Mutational analysis of a minibinder against a salamander apoptosis-associated speck-like protein

The target is apoptosis-associated speck-like protein containing a CARD, from Salamandroidea.

Target sequence: MAKTLRDHIEYALESLEEAAYKKFRRSLSDAEVQAGYDKIPRGTLERKDAIDVADLIISYYRLEYGLSLTLQVLERINQKDVAEHLRKAAGADGFAGSTAPPLNPSTGGAGATASDKHFVDKHREAIISRCTLVEPILDRLVSLEFLTEEQYDSVRAMTTTQNKMRELYKFMHGWGEAGKEAFYRALREQNGPLVRDLGGQ

Starting binder sequence: NSSKISSSDMREIIREMKREFKDLGKEYLDLMKLYLLNYIEFGLVNTKEEMREKMREMKEYFYEYAEENKRENQ

A model of the two together, with the target as the first chain:
């Protein structure tokens, strides 16, 4: 079963009792939104079912911000259980102040299965062959201290973009999931179409 | 990741995080980095000062979780 983030948002909204769902649509239309986005008008949300509202959220706010806003609104209307389930289902455990536990560094690990590879591991060869700009990705990783200055210099010393990426991948295996996620986000920002072509979000 | 948060701003915040929370250890510091990236990505923080404030809010969350984890491992 390959559920998309859109499917998870829809499922969360379908889980709400009728009164809570009505509160959700009202609160969503009233929510403070990030600069560059428009509020969904109240009339547009009125009488829409969970399928349509999930589509509207993604249309207005895209997947990532749409998820964050959905979680915020769910918590505001006191639907913390639904917000927690959505957060876990969508892999959004990374907002402090939630009821979701952080990724635990102790043994026994990050959760139910260790079999799921991170997007950047799964698509290593495609990313190496198709990524054209490496420098902004390196700058982000150095600023977060996933790369040292020496490692940064080593990557830059490579003669082709593909070899720069291969060198970067050598260091990435020592970063853990947080570093891979940071790389993924830098990649997505730099080359959204590539990430979408590979099935990323 | 917004254009308002520069590499030097990010570097400064990460340096402060390491100094302020060094007793949490590398794994928790890495999780805090990811949490900050989430807030930036989702448009919930847009300036260096907002990152500092969010980092302070995260402090209590991560120290509380780390203390709970230590007790369970005793």
């Amino acid at each position: 079963m390959a559920k998309t983030l859109r499917d998870h948002i829809e499922y969360a909204l379908e889980s709400l009792e009728e009164a809570a769902y009505k509160k959700f649509r009202r609160s969503l239309s009233d929510a403070e939104v990030q600069a560059g986005y428009d509020k969904i008008p109240r009339g547009t949300l009125e009488r829409k079912d969970a399928i349509d509202v999930a589509d509207l959220i993604i249309s207005y706010y895209r997947l990532e911000y749409g998820l964050s806003l959905t979680l915020q609104v769910l918590e505001r209307i006191n639907q913390k259980d639904v917000a927690e389930h959505l957060r876990k289902a969508a892999g959004a455990d990374g907002f402090a102040g939630s009821t979701a536990p952080p990724l635990n560094p102790s043994t026994g690990g990050a959760g139910a299965t260790a079999s799921d590879k991170h997007f950047v591991d799964k698509h290593r060869e495609a990313i190496i062959s198709r990524c054209t700009l490496v420098e902004p990705i390196l700058d982000r990783l150095v600023s977060l201290e996933f790369l040292t200055e020496e490692q940064y210099d080593s990557v830059r010393a490579m003669t082709t973009t593909q070899n720069k990426m291969r060198e970067l991948y050598k260091f990435m295996h020592g970063w853990g999931e947080a570093g891979k996620e940071a790389f993924y986000r830098a990649l997505r920002e730099q080359n959204g179409p590539l990430v979408r072509d590979l099935g990323g979000q | 990741n917004s254009s308002k948060i520069s590499s030097s701003d990010m570097r400064e915040i990460i340096r402060e995080m390491k100094r302020e929370f060094k007793d949490l250890g590398k794994e928790y510091l890495d999780l805090m980095k990811l949490y900050l990236l989430n807030y930036i990505e989702f448009g919930l923080v847009n300036t260096k000062e907002e990152m500092r404030e969010k980092m302070r809010e995260m402090k209590e969350y991560f120290y509380e979780y780390a203390e709970e984890n230590k007790r369970e491992n005793q």

All structures and outcomes here are computed predictions, and none rests on a measurement of binding.

(1) The binder mutations R11K/E27I are predicted to be damaging. In the parent, R11 on helix 1 rests against target S143 and forms a salt bridge with target E149, while E27 on helix 2 has no stable partner. The variant cannot be placed reliably. Lysine may reproduce arginine's bridge poorly, but either mutation could be responsible.

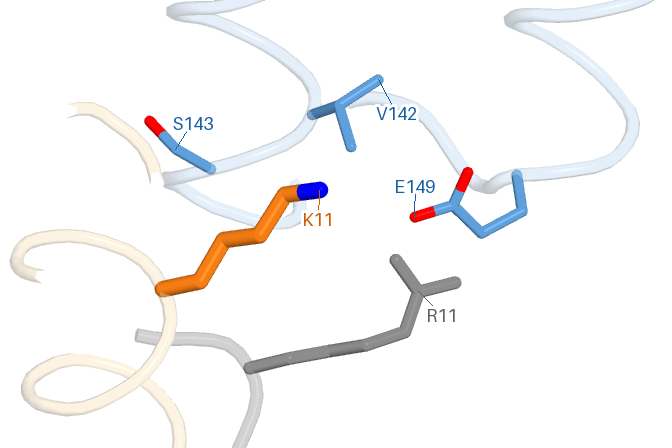
R11K near target V142, S143 and E149, with the old side chain gray, the new one orange and target residues blue. Dashes in these pictures mark polar contacts in a single prediction; only those that persist from model to model count as bonds in the text.

(2) D30L is expected to hurt greatly. Binder D30, on helix 2, lies against target F146, and with leucine no convincing complex emerges. Although leucine might seem a natural partner for an aromatic ring, the site may need a smaller or charged group.

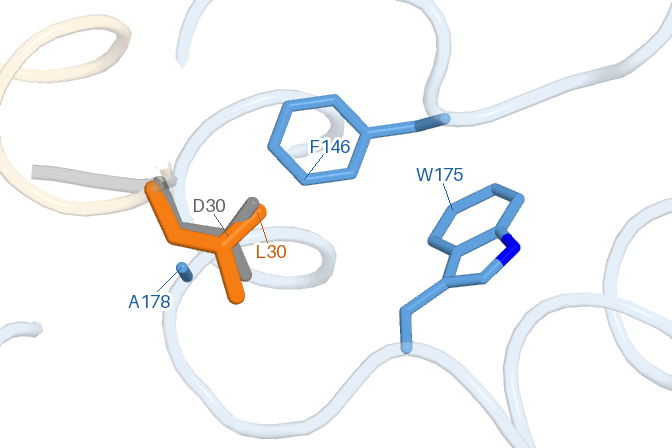
D30L beside target F146, W175 and A178.

(3) L36F/N69E is predicted to be tolerated, without gain, and is not kept. Binder F36 on helix 2 reaches target L144, which the leucine did not, while position 69 on helix 3 loses its hydrogen bond to target N104. The binder shifts, and its K18 settles against target E145. These changes may cancel, or each may matter little.

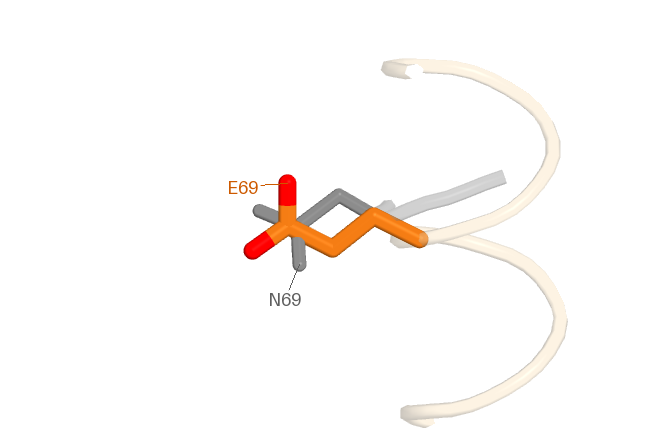
N69E, with the parent overlaid on the new pose and no target residue near enough to draw.

(4) N69Q leaves the score essentially level, and the parent stays. The longer amide loses the hydrogen bond to target N104, while binder L31 picks up target P102. Together with the previous trial, this suggests that the bond is dispensable.

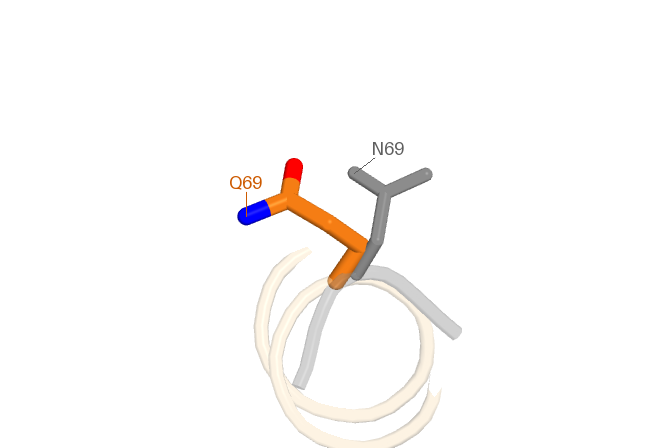
N69Q, with the parent superposed on the new pose and no target residue in range.

(5) M10L is superior by the score and gives the new parent. Both side chains pack from helix 1 against target S143 and L144, but binder L34 now adds a backbone hydrogen bond to target R185. Branched and less flexible than methionine, leucine may seat the helix more firmly on the same patch.

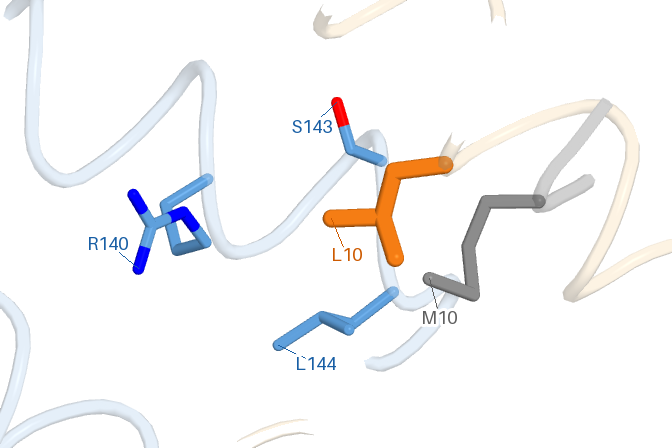
M10L with target R140, S143 and L144.

(6) S7Y/L44E is expected to hurt. Binder S7 on helix 1 only grazes target S143. In a shifted pose, the tyrosine lies on target D139 and R140 and hydrogen bonds to the backbone of target P136, while its own backbone bonds to target S143. Binder loop position 44, previously free, meets target A92. Additional contacts evidently need not improve a design.

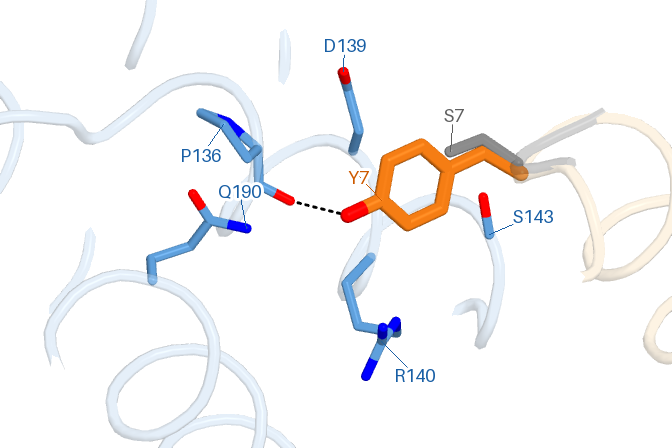
S7Y among target P136, D139, R140, S143 and Q190, with the parent overlaid on the new pose.

(7) I14V/D30E is inferior by the score. Binder V14 on helix 1 still meets target L144 and E145, but E30 only skims target F146 and A178, where aspartate packed. As the binder moves, its K33 loses packing with target L144, and its L34 with target A182. Even these conservative changes in length appear to disturb the fit, though their effects cannot be separated.

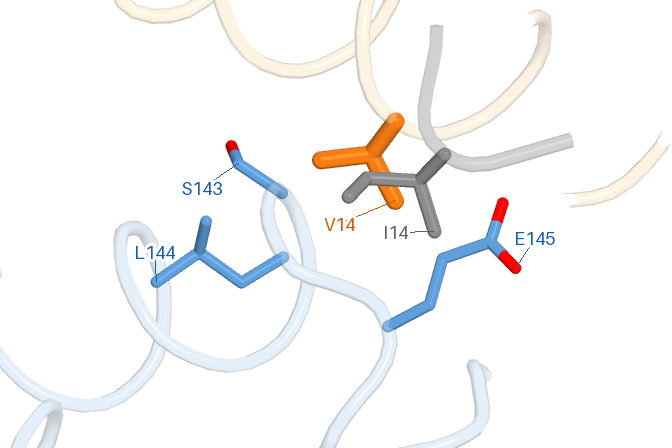
I14V beside target S143, L144 and E145.

(8) S7Y/N69Q is predicted to be damaging. Binder Y7 spreads over target D139, V142 and S143, while position 69 gives up a faint contact with target N104. Since N69Q was neutral in the earlier parent, the bulky tyrosine is the likelier cause.

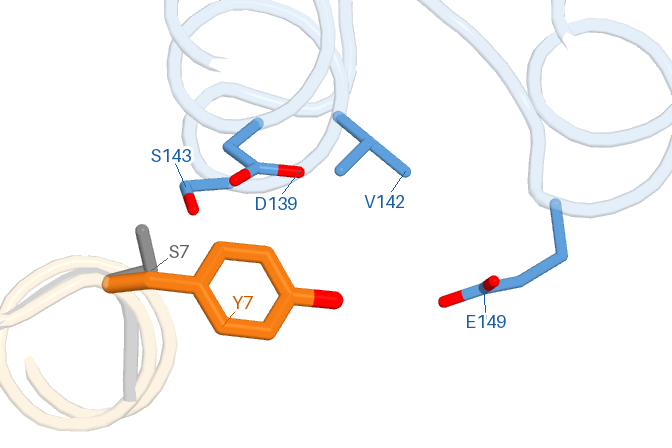
S7Y near target D139, V142, S143 and E149, with the parent superposed on the new pose.

(9) L44E alone is expected to hurt. Neither side chain holds a lasting target contact from this loop. Binder Y61 and Y65 gain contacts with target L103, while binder K33 stops packing against target L144. The effect seems indirect, and local contacts do not explain it.

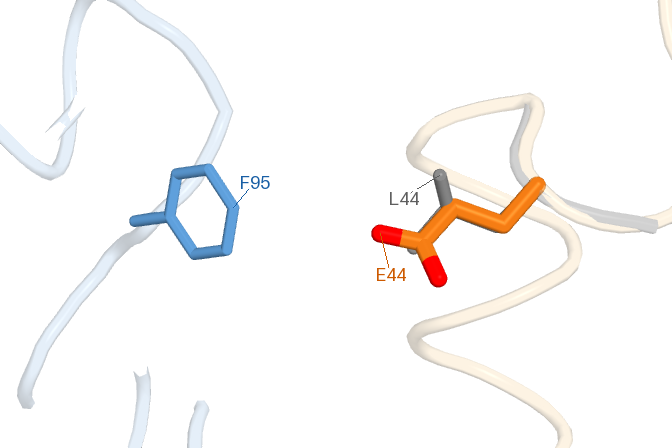
L44E and target F95, with the parent overlaid on the new pose.

(10) R11P/L34K is far inferior by the score, and no dependable pose results. Proline removes the side chain that bridges to target E149 and may distort helix 1. Lysine puts a charge where binder L34, on helix 2, fits against target A178, E181 and A182. Either could be enough.

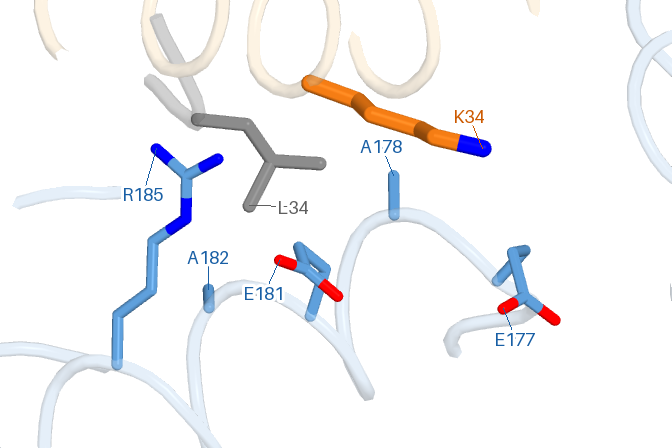
L34K among target E177, A178, E181, A182 and R185.

(11) E27L/E41S is predicted to be strongly advantageous, and both helix 2 mutations are carried forward. Binder position 27 still meets target P105, now with a nonpolar side chain suited to the proline ring. Position 41 trades a salt bridge with target R188 for packing against target E189, where neutral serine would avoid repulsion. The binder resettles, adding contacts from its R11, K18 and L37 to target V142, E145 and R185, respectively.

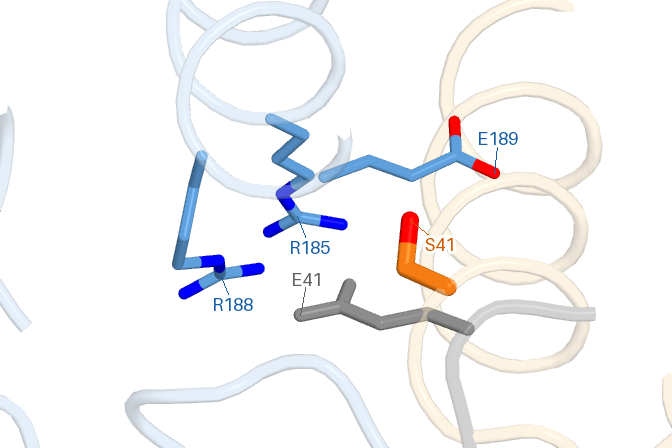
E41S with target R185, R188 and E189.

(12) The reversion L27E is expected to hurt severely. Glutamate still touches target P105, but the pose changes, and binder R11 and L37 lose their new contacts with target V142 and R185. This isolates binder L27 as important, probably because it covers proline without burying a charge. The contribution of binder S41 remains uncertain.

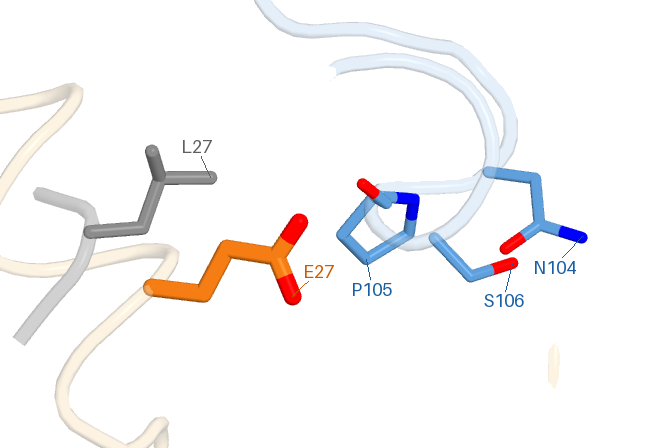
L27E beside target N104, P105 and S106.

(13) Another reversion, L10M, is much inferior by the score. Methionine keeps target S143 and L144 and adds target R140, yet the binder shifts, parting its R11, I14 and Y28 from target V142, E145 and P105. Leucine's shape again seems more valuable than extra reach.

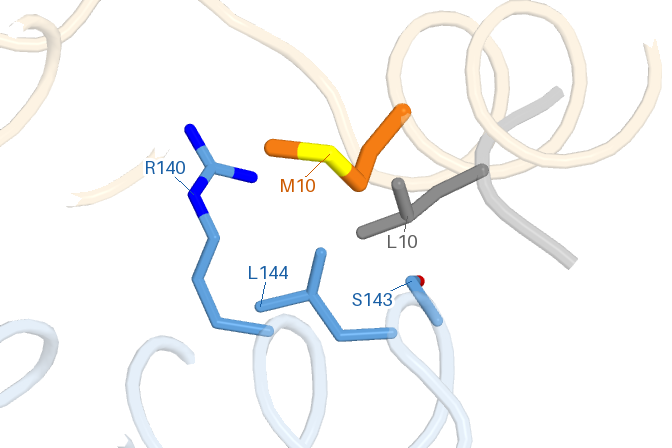
L10M near target R140, S143 and L144.

(14) L27E/N38I is predicted to be highly damaging. In the altered pose, binder E27 leaves target P105. On helix 2, binder I38 packs against target R185 as asparagine did, but cannot hydrogen bond to target R188. Because L27E alone is so costly, the effect of N38I is unresolved.

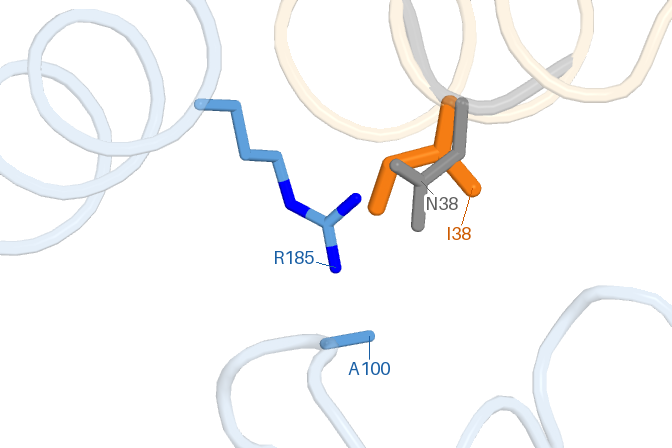
N38I with target A100 and R185, the parent being overlaid on the new pose.

(15) L10Y/V45L is expected to hurt badly, and the variant has no trustworthy placement. In the parent, L10 sits against target S143 and L144, whereas loop residue V45 has no regular partner. An oversized ring at position 10 is therefore the more plausible cause, though it is not tested alone.

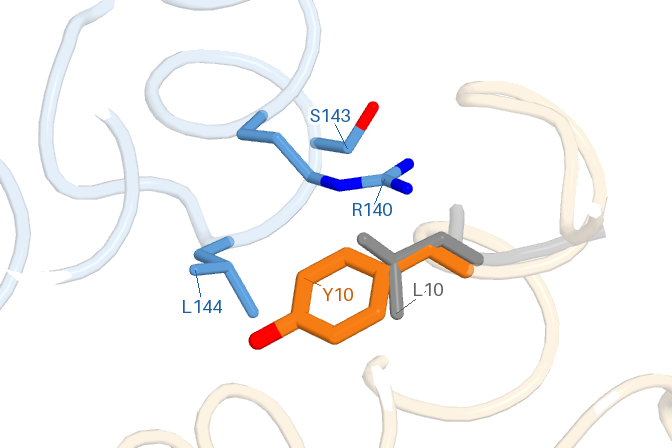
L10Y near target R140, S143 and L144, with the variant laid onto the parent's pose.

(16) By the score, L27E/L31E is far inferior. The binder shifts, and its position 27 exchanges target P105 for a glancing contact with target L103. Binder position 31 stays against that leucine, now as glutamate. Two carboxylates a helical turn apart probably suit this nonpolar loop poorly, although L27E could account for the loss.

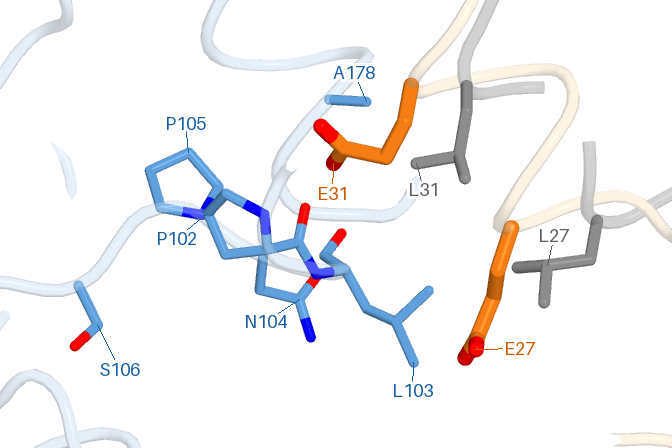
L27E/L31E beside target P102, L103, N104, P105, S106 and A178.

(17) S2P/L44E is predicted to be severely damaging. Binder loop position 2 has no settled contact before or after, and position 44 loses a marginal one with target E64. The pose shifts, drawing binder L27 and Y28 off target P105. Repulsion from target E64 is conceivable, but L44E also hurt without that contact, and the proline's share is unknown.

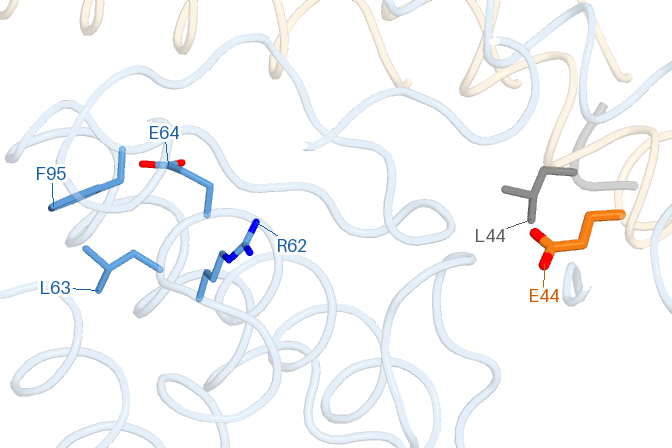
L44E near target R62, L63, E64 and F95.

(18) N38D is inferior by the score. Binder N38 packs against target R185 and hydrogen bonds to target R188. Aspartate forms salt bridges with both, but also approaches the acidic target E64, and the shifted binder loses the contact between its Y28 and target P105. Repulsion and displacement may outweigh the new bridges.

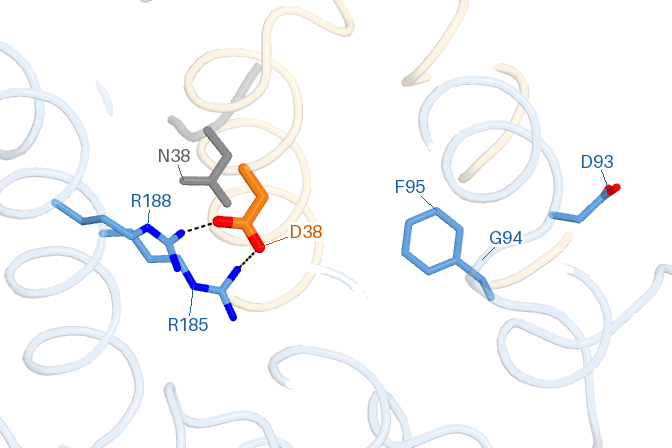
N38D among target D93, G94, F95, R185 and R188.

The best design comes from trial 11 and carries M10L/E27L/E41S. It is far superior to the starting binder by the score, and its interface is predicted with confidence.

Final binder sequence: NSSKISSSDLREIIREMKREFKDLGKLYLDLMKLYLLNYISFGLVNTKEEMREKMREMKEYFYEYAEENKRENQ

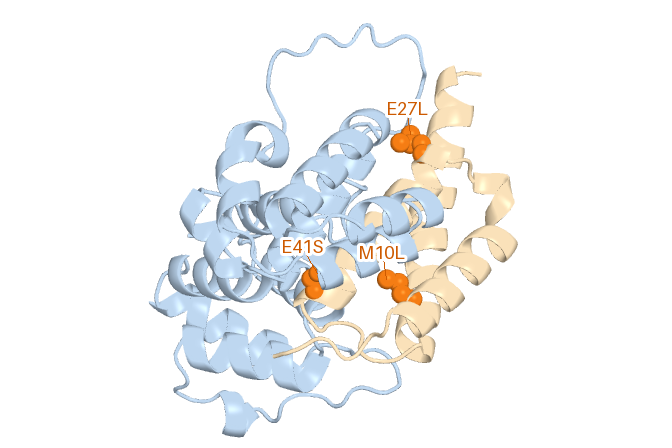
The final complex, with the target pale blue, the binder pale orange and the side chains of M10L/E27L/E41S as orange spheres.

The predictions favor a binder with moderately sized aliphatic side chains on two helices, flanked by polar contacts. On helix 1, L10 and I14 cover target S143 to E145, while binder R11 and K18 pair with target E149 and E145. On helix 2, L27, Y28 and L31 meet the target loop at L103 and P105, and binder D30 and K33 lie against target F146. Binder L34 and L37 cover the surface around target L144, A178, A182 and R185. Near target R188 and E189, the preferred binder has the neutral polar N38 and S41.

The clearest evidence supports leucine at binder positions 10 and 27. The predictions disfavor methionine at 10, leucine at 30, and acidic residues at 27, 38 or 44. Less certainly, since these appear only in pairs, they disfavor tyrosine at 7 or 10 and replacement of R11 or L34. An added contact or salt bridge appears to be worth little if it unsettles the existing packing.